Antibody variants against a YdhG-like protein

The target is a YdhG-like domain-containing protein from Flavobacteriaceae: MNNTDAFFEKQEEPNKSVFLFLKNFIHQYHSEITLHLKWGLPYFYFKGKPLCYLWKEKKTNEPYLSFAKGPYLHHPALIQGDRKIFKILPINPNQDINLKLIEEILDEAIKLY

The starting antibody Fv, with VH and VL each numbered sequentially: VH: QVQLQESGPGLVKPSETLSLTCTVSGFDDEEHFWHWVRQAPGKGLEWLGVIDPDGVTNYNTPFTSRLTISVDTSKNQFSLKLSSVTAADTAVYYCARDDDNALAHWGQGTLVTVSS VL: EIVLTQSPDFQSVTPKEKVTITCRASQSVGSDLHWYQQKPDQSPKLLIKHATTLVSGIPSRFSGSGSGTDFTLTINSLEAEDAATYYCQQTNGSHATFGQGTKLEIK

Predicted structure:
């Protein structure tokens, strides 16, 4: 089992199912998307640059996708907060994943590269 | 080109908190991971931990209970706090930025002495 | 934890000769192994990244080889300015570790 697979297998439910689904969904979204563990974080790269990473909130344990080109992403579902570079999409682990929403954001993000 | 510079007190008393800041210039729009490394006098390099601009951290195992790395993007700075220090924490402390996981950019280092 | 063991700890070397420093990892790190040079009172300097890739600006007398657990830094014709301490570093996973260092001195 490689380090990336081990990361996903170690996650606890309900986050594990969300992480595994998003891993495959995003990795398969475009043939040039690659997945790497970067210092323990699952990063998705596009054209050799960071596209987004998958993580969870420290206090709430809620999953989120964090997108690297935040200042150029204008989708209303993205939250910037105090961030300068990244914008996040929170994912509710207790609901069906909104694939259309994620695709809309990925379509916008890919065009920036 | 990126430049890093450590700053902070050079002398810290035992049991207190060591606190350092790394000021970054030449910052670009890309995702970068920022590291702290230390070196006790006459000894080798010891990796302490890493942080990204969103504040996500990973600490070397011996330091997980004492180490805090944080980032202040408004000031282009990231910081280190090491609590409950002893003489064993006397070292030169370096901040660094990786380039594909290799530490290509280093600050000049700052000596912190833990002494009464 | 992945432990890196360098050999030798210390070597007194003659200019113009070939120098070899080894780094052995306690488990496979693939090619995620980097080499640094550190001169007295200076910050470490990256020489070789990903086991074999010479960093821009580093003299071509430096080279790296190996993968998995066994790695070598070679200086093919030692120069006086190469007197320094050399460290290997692994970055395979979430934590980094450094080797204990190899100090080179000029005879």
């Amino acid at each position: 089992m490689n380090n990336t697979d081990a990361f996903f297998e170690k996650q606890e439910e309900p986050n594990k199912s969300v992480f595994l689904f998003l891993k495959n969904f995003i990795h398969q979204y475009h043939s040039e998307i690659t997945l790497h563990l970067k210092w323990g974080l699952p990063y998705f790269y596009f054209k050799g640059k960071p596209l987004c990473y998958l993580w969870k909130e420290k206090k709430t344990n809620e999953p989120y996708l964090s997108f690297a080109k935040g200042p150029y992403l204008h989708h209303p579902a993205l939250i910037q907060g105090d961030r300068k570079i990244f914008k996040i999409l929170p994912i509710n682990p207790n609901q069906d994943i909104n694939l259309k929403l994620i695709e809309e954001i990925l379509d916008e993000a890919i065009k920036l590269y | 080109q990126v430049q890093l510079q450590e700053s902070g007190p050079g002398l810290v008393k035992p049991s207190e908190t060591l606190s350092l800041t790394c000021t970054v210039s030449g910052f670009d729009d890309e995702e970068h991971f920022w590291h702290w490394v230390r070196q006790a006098p006459g000894k080798g390099l010891e990796w302490l931990g890493v942080i990204d601009p969103d504040g996500v951290t990973n600490y070397n195992t011996p330091f997980t209970s004492r180490l805090t790395i944080s980032v202040d993007t408004s000031k282009n700075q990231f910081s280190l706090k090491l609590s409950s220090v002893t003489a064993a924490d006397t070292a030169v402390y370096y901040c660094a930025r990786d380039d594909d996981n290799a530490l290509a950019h280093w600050g000049q280092g700052t000596l912190v002495t833990v002494s009464s | 934890e992945i432990v890196l063991t360098q050999s030798p700890d210390f070597q007194s070397v003659t200019p113009k000769e070939k120098v070899t420093i080894t780094c052995r990892a306690s488990q496979s790190v693939g090619s995620d192994l980097h080499w640094y040079q550190q001169k007295p009172d200076q910050s470490p300097k990256l020489l070789i990244k990903h086991a074999t890739t010479l960093v821009s600006g580093i003299p071509s007398r430096f080279s790296g080889s190996g993968s998995g657990t066994d790695f070598t830094l070679t200086i093919n014709s030692l120069e006086a300015e190469d007197a320094a301490t050399y460290y290997c570093q692994q970055t395979n996973g979430s934590h980094a570790t450094f080797g204990q260092g190899t100090k080179l001195e000029i005879k």

All structures and binding effects described here are predicted by computer, and none has been measured in a lab.

The first mutant carries VH F33D, and its predicted binding is reduced. In the starting design, Phe33 of CDR-H1 rests against the target's Lys38, Trp39 and Tyr43. With aspartate there, the model cannot place the antibody with confidence. An acid might seem a good neighbour for a lysine, but it probably cannot replace the broad, nonpolar face that phenylalanine offers the target's aromatic rings. Phe33 stays.

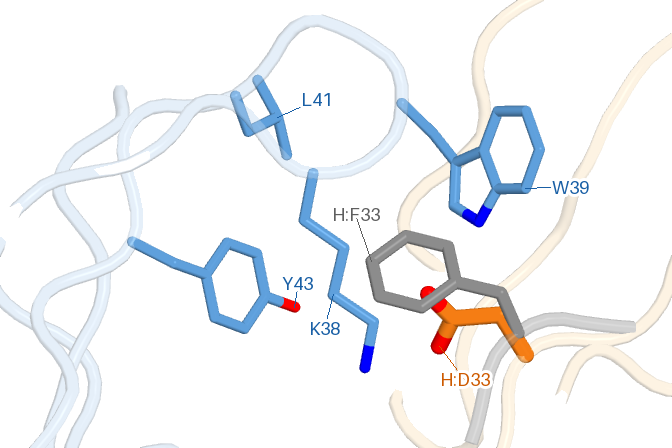
VH F33D beside target Lys38, Trp39, Leu41 and Tyr43, with the old side chain in gray, the new one in orange and the target residues in blue. Dashes in these pictures mark polar contacts in a single prediction; the discussion ignores those that don't recur across predictions.

The swap VL N92H leaves predicted binding about the same. Asn92, in CDR-L3, only grazes the target's Asn3, and histidine does no more. With so little contact either way, the ring seems to have nothing to add, and the starting design remains the best design so far.

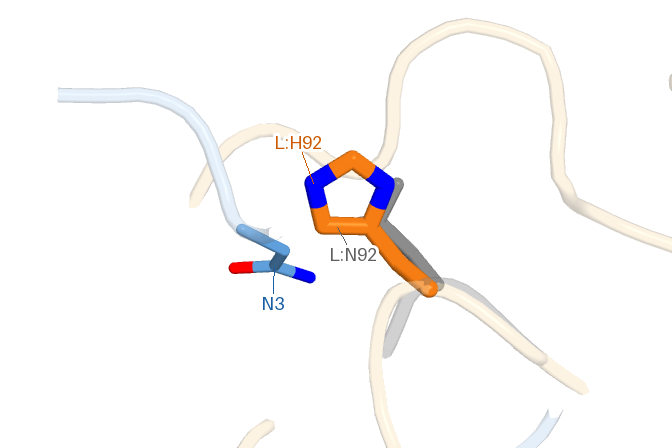
VL N92H, shown with target Asn3.

VH H35W is expected to reduce affinity. His35 of CDR-H1 lies against the target's Trp39, whereas the mutant yields no reliable bound structure. Two tryptophans can pack well together when they have room, so one plausible reading is that this spot is too tight for the larger, fused ring. His35 is kept.

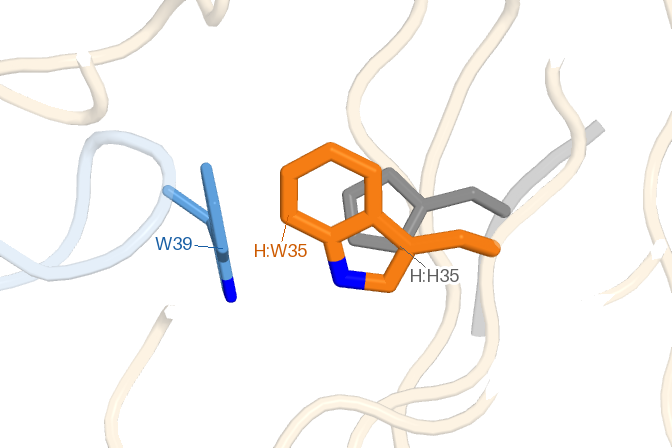
VH H35W, shown with target Trp39.

With VH D98Q, the antibody is much less likely to bind, by the model. Asp98 in CDR-H3 forms a salt bridge with the target's Lys38 and a hydrogen bond to its Trp39. Glutamine can still make hydrogen bonds, but it is longer and uncharged, so the salt bridge is no longer possible. That is a likely cause, although the mutant's placement is too uncertain to show what the glutamine does. The swap is dropped.

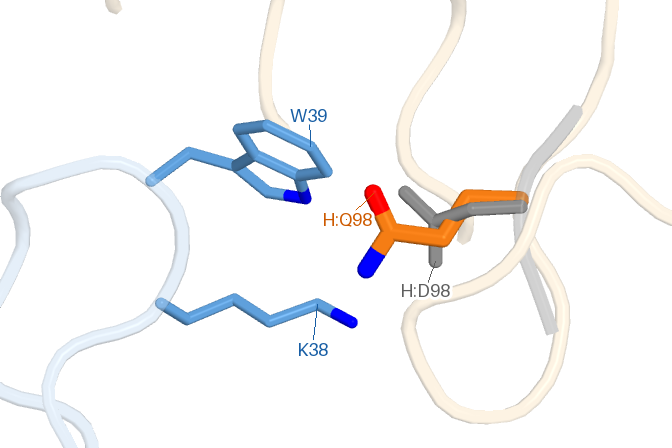
VH D98Q laid onto the earlier design's pose, with target Lys38 and Trp39.

Also in CDR-H3, VH N101F makes no appreciable difference to predicted binding. Asn101 hydrogen-bonds to the target's Lys38 and Trp39 and leans on the tryptophan. Phenylalanine gives up those bonds and lays its ring against both residues. The added nonpolar contact may roughly repay the lost polar contact, and the design keeps Asn101.

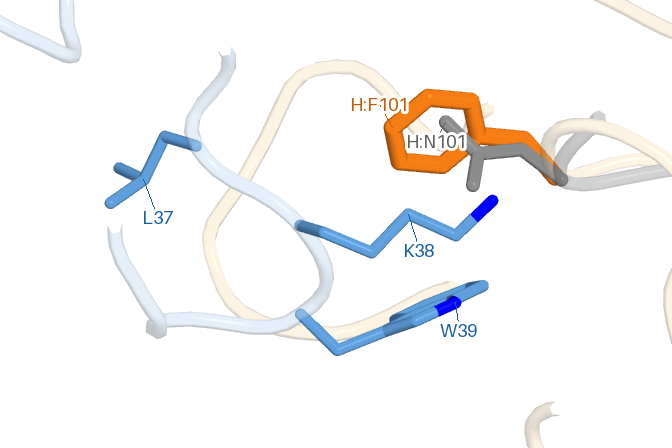
VH N101F beside target Leu37, Lys38 and Trp39.

In CDR-H2, VH D52Q is expected to enhance affinity. Asp52 makes a hydrogen bond to the target's Tyr43. Gln52 preserves it and also reaches the target's Tyr53, both hydrogen-bonding to it and resting against it. Glutamine is one carbon longer, and its amide can donate as well as accept hydrogen bonds, which probably suits a site between tyrosines. This mutant becomes the best design so far.

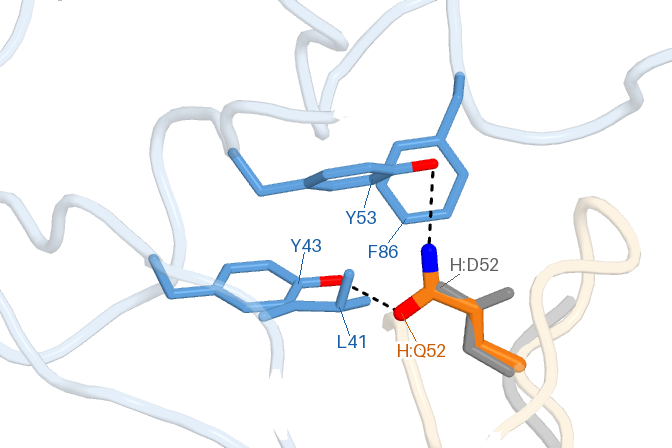
VH D52Q among target Leu41, Tyr43, Tyr53 and Phe86.

Adding VH L103F to that design improves predicted binding. Leu103 in CDR-H3 has no consistent contact with the target, while phenylalanine reaches the target's Trp39. The loop's other contacts shift too: VH Asp100 gains a salt bridge with target Lys38, and VH Asn101 loses its hydrogen bond to Trp39. The benefit could come from the new aromatic contact, the new charge pair or both. Phe103 is carried forward with Gln52.

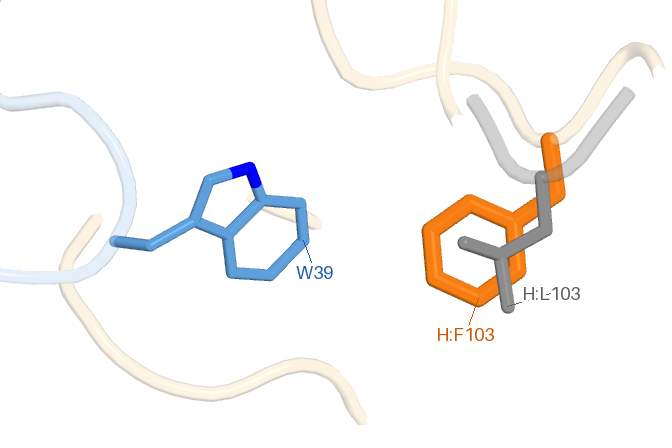
VH L103F, shown with target Trp39.

The mutant VH V50I shows a large drop in predicted binding. Valine and isoleucine at this CDR-H2 position both sit against the target's Trp39, so the visible differences lie elsewhere. VH Gln52 loses its hydrogen bond and packing with target Tyr53, and VL Asn92 loses a hydrogen bond that it makes to target Asn3 in the best design so far. VH Asn101 does regain its bond to Trp39. The pattern suggests that one extra methyl group in a snug spot nudges the whole target out of position. Val50 stays.

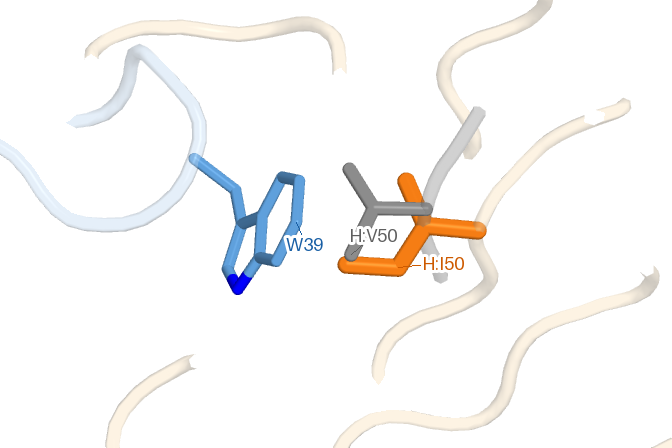
VH V50I next to target Trp39.

Back in CDR-H1, VH F33H makes the antibody less likely to bind, by the model. Phe33 touches the target's Lys38, Trp39 and Tyr43. Histidine holds on to Trp39 and makes a hydrogen bond to Tyr43, but no longer packs against Lys38 or Tyr43. Taken with the aspartate mutant, this suggests that a broad hydrophobic ring is worth more here than a polar bond. The design retains Phe33.

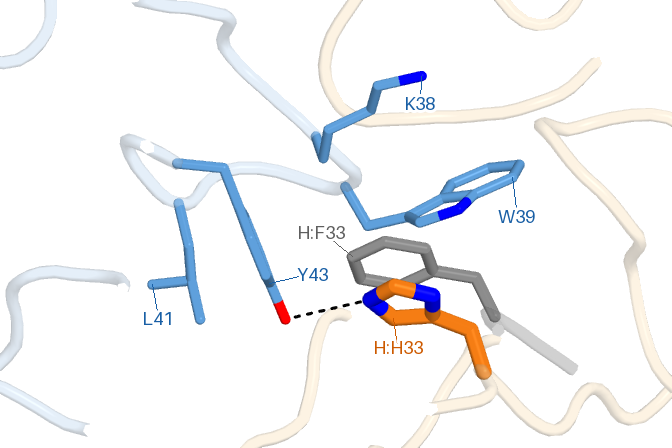
VH F33H with target Lys38, Trp39, Leu41 and Tyr43.

For VH D54N, predicted binding is reduced. Asp54 of CDR-H2 hydrogen-bonds to the target's Tyr53 and nestles against that ring and target Phe86. Asparagine, though nearly the same shape, only brushes Tyr53. VH Gln52 also lets go of Tyr53 and VH Glu31 leaves target Pro50, while VH Glu30 picks up contacts with target Lys84 and Ile85, including hydrogen bonds to their backbone. A charged carboxylate is a stronger hydrogen-bond acceptor than an amide, which may help hold this loop in place. Asp54 is kept.

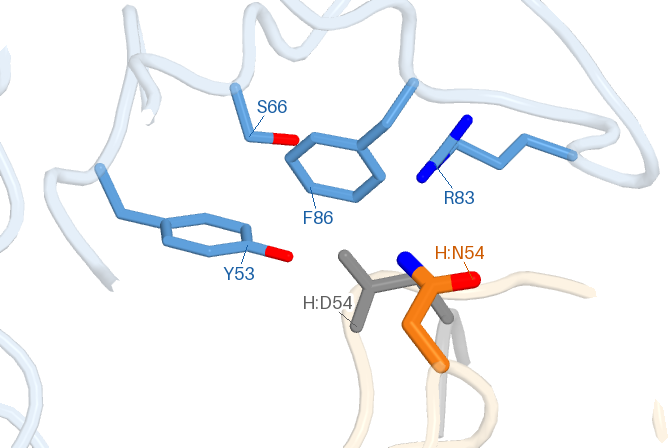
VH D54N among target Tyr53, Ser66, Arg83 and Phe86.

VH E31D shortens an acidic side chain in CDR-H1, and predicted binding is essentially unchanged. Glu31 lies against the target's Pro50 and Phe86. Aspartate keeps Phe86 but trades Pro50 for packing and a hydrogen bond with target Tyr43. Nearby, VH Glu30 gains a salt bridge with target Lys49, VH Phe33 reaches target Leu41, and VH Gln52 meets Phe86. The contacts do not explain why these additions bring no net benefit, and the swap is not carried forward.

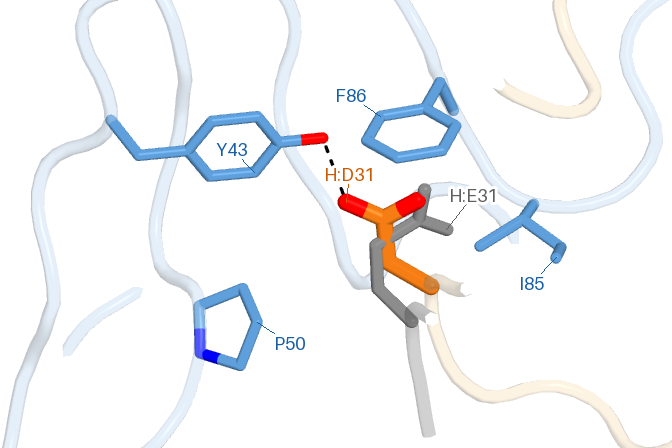
VH E31D with target Tyr43, Pro50, Ile85 and Phe86.

At the same position, VH E31P is more likely to bind, by the model. Proline keeps glutamate's contacts with the target's Pro50 and Phe86 and extends them to its Ala68 and Ile85. This patch is nonpolar, so a compact, uncharged ring plausibly suits it better than either acid, and proline may also stiffen the loop. Elsewhere, VH Asp29 gains a hydrogen bond to target Tyr72, VH Phe33 reaches target Leu41, and VH Gln52 moves its packing from target Tyr53 to Phe86. Pro31 joins the best design so far.

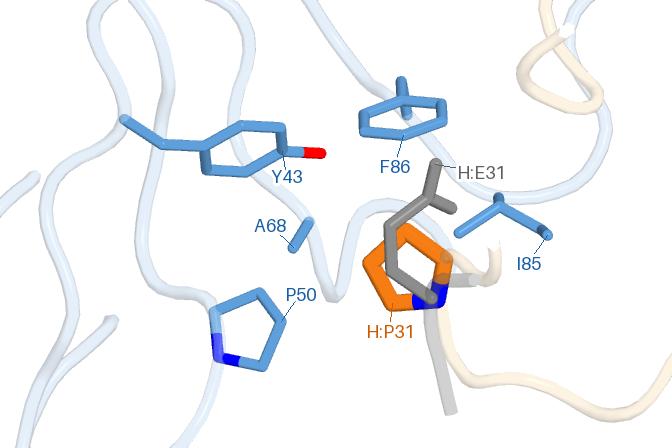
VH E31P with target Tyr43, Pro50, Ala68, Ile85 and Phe86.

The swap VH D54T is expected to reduce affinity sharply. Like aspartate, threonine hydrogen-bonds to the target's Tyr53 and touches its Phe86, so the local contacts do not account for the result. The losses fall on other residues: VH Phe33 parts from target Leu41, VH Gln52 from Phe86, and VH Pro53 from target Ile85. Both threonine and asparagine remove the negative charge, which hints that it matters here, and threonine's branching near the backbone may distort the loop as well. Asp54 stays.

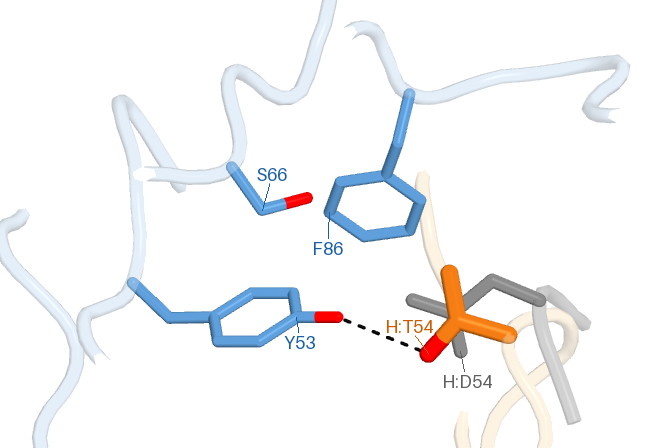
VH D54T beside target Tyr53, Ser66 and Phe86.

Next door in CDR-H2, VH P53D improves predicted binding. Proline and aspartate both rest against the target's Ile85, and no other contact changes, so the contacts offer no explanation. A freer backbone, or a negative charge near a lysine-bearing stretch of the target, could contribute, but both are guesses. This mutant becomes the best design so far.

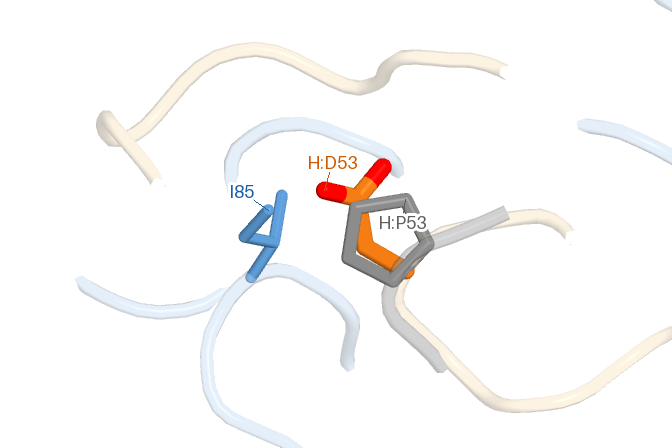
VH P53D, shown with target Ile85.

With VH Q52Y, predicted binding falls steeply. Gln52 hydrogen-bonds to the target's Tyr43 and lies against that ring and target Phe86. Tyrosine keeps all of this and adds contact with target Leu41 and Tyr53, while VH Asp53 now touches Phe86. The contacts alone would suggest a gain. Perhaps the rigid ring crowds a space that slim, flexible glutamine fills comfortably, a reminder that touching more of the target need not mean fitting it better. Gln52 is retained.

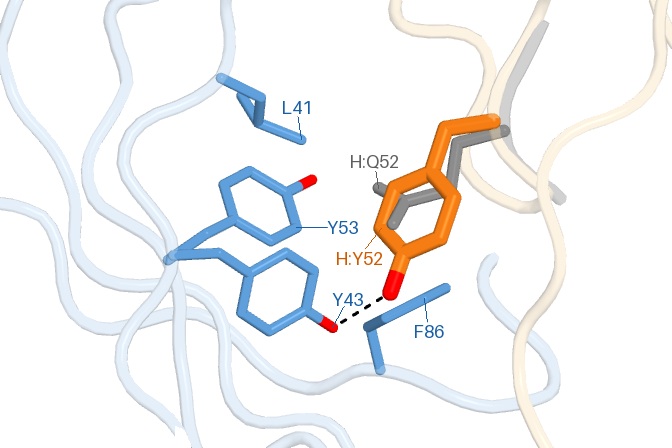
VH Q52Y among target Leu41, Tyr43, Tyr53 and Phe86.

The best design overall is VH E31P+D52Q+P53D+L103F, with VL unchanged. By the model, it is far more likely to bind than the starting antibody, and its interface is predicted with confidence.

Its sequence is: VH: QVQLQESGPGLVKPSETLSLTCTVSGFDDEPHFWHWVRQAPGKGLEWLGVIQDDGVTNYNTPFTSRLTISVDTSKNQFSLKLSSVTAADTAVYYCARDDDNAFAHWGQGTLVTVSS VL: EIVLTQSPDFQSVTPKEKVTITCRASQSVGSDLHWYQQKPDQSPKLLIKHATTLVSGIPSRFSGSGSGTDFTLTINSLEAEDAATYYCQQTNGSHATFGQGTKLEIK

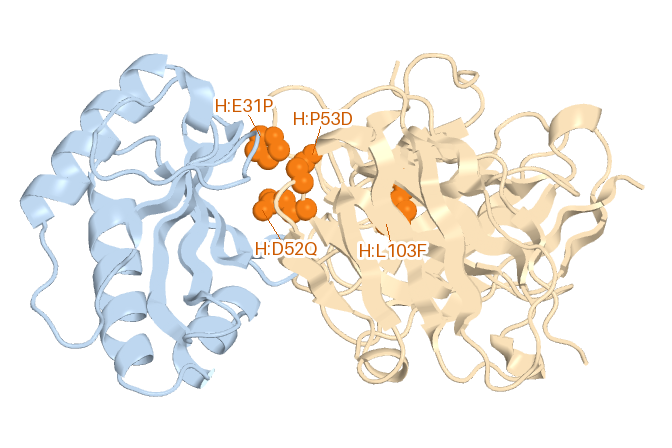
The whole final complex, with the target in pale blue, the antibody in pale orange and the side chains of VH E31P+D52Q+P53D+L103F as orange spheres.

Against this target, the predictions favor a close-fitting pocket for its Trp39. VH Phe33, His35, Trp47, Val50 and Phe103 line that pocket together with VL Thr91 and Ala96, while VH Asp98 hydrogen-bonds to the tryptophan and VH Asn58 to its backbone. The preferred side chains in VH are hydrophobic rings at 33 and 103, the modestly sized histidine and valine at 35 and 50, and aspartate at 98. The target's neighbouring Lys38 is met by a salt bridge from VH Asp100 and a hydrogen bond from VH Asn101, although position 101 tolerates phenylalanine in the starting design.

Around the target's Tyr43, Tyr53 and Phe86, the predictions favor a flexible, polar glutamine at VH 52, followed by aspartates at 53 and 54. The target's nonpolar patch of Pro50, Ala68, Ile85 and Phe86 is better matched by proline at VH 31 than by an acid. The swaps they discourage are polar replacements at VH 33, removal of the acid at VH 54 or 98, and excess bulk at VH 35, 50 or 52. At VH 50, even one more methyl group is expected to cost a great deal of affinity.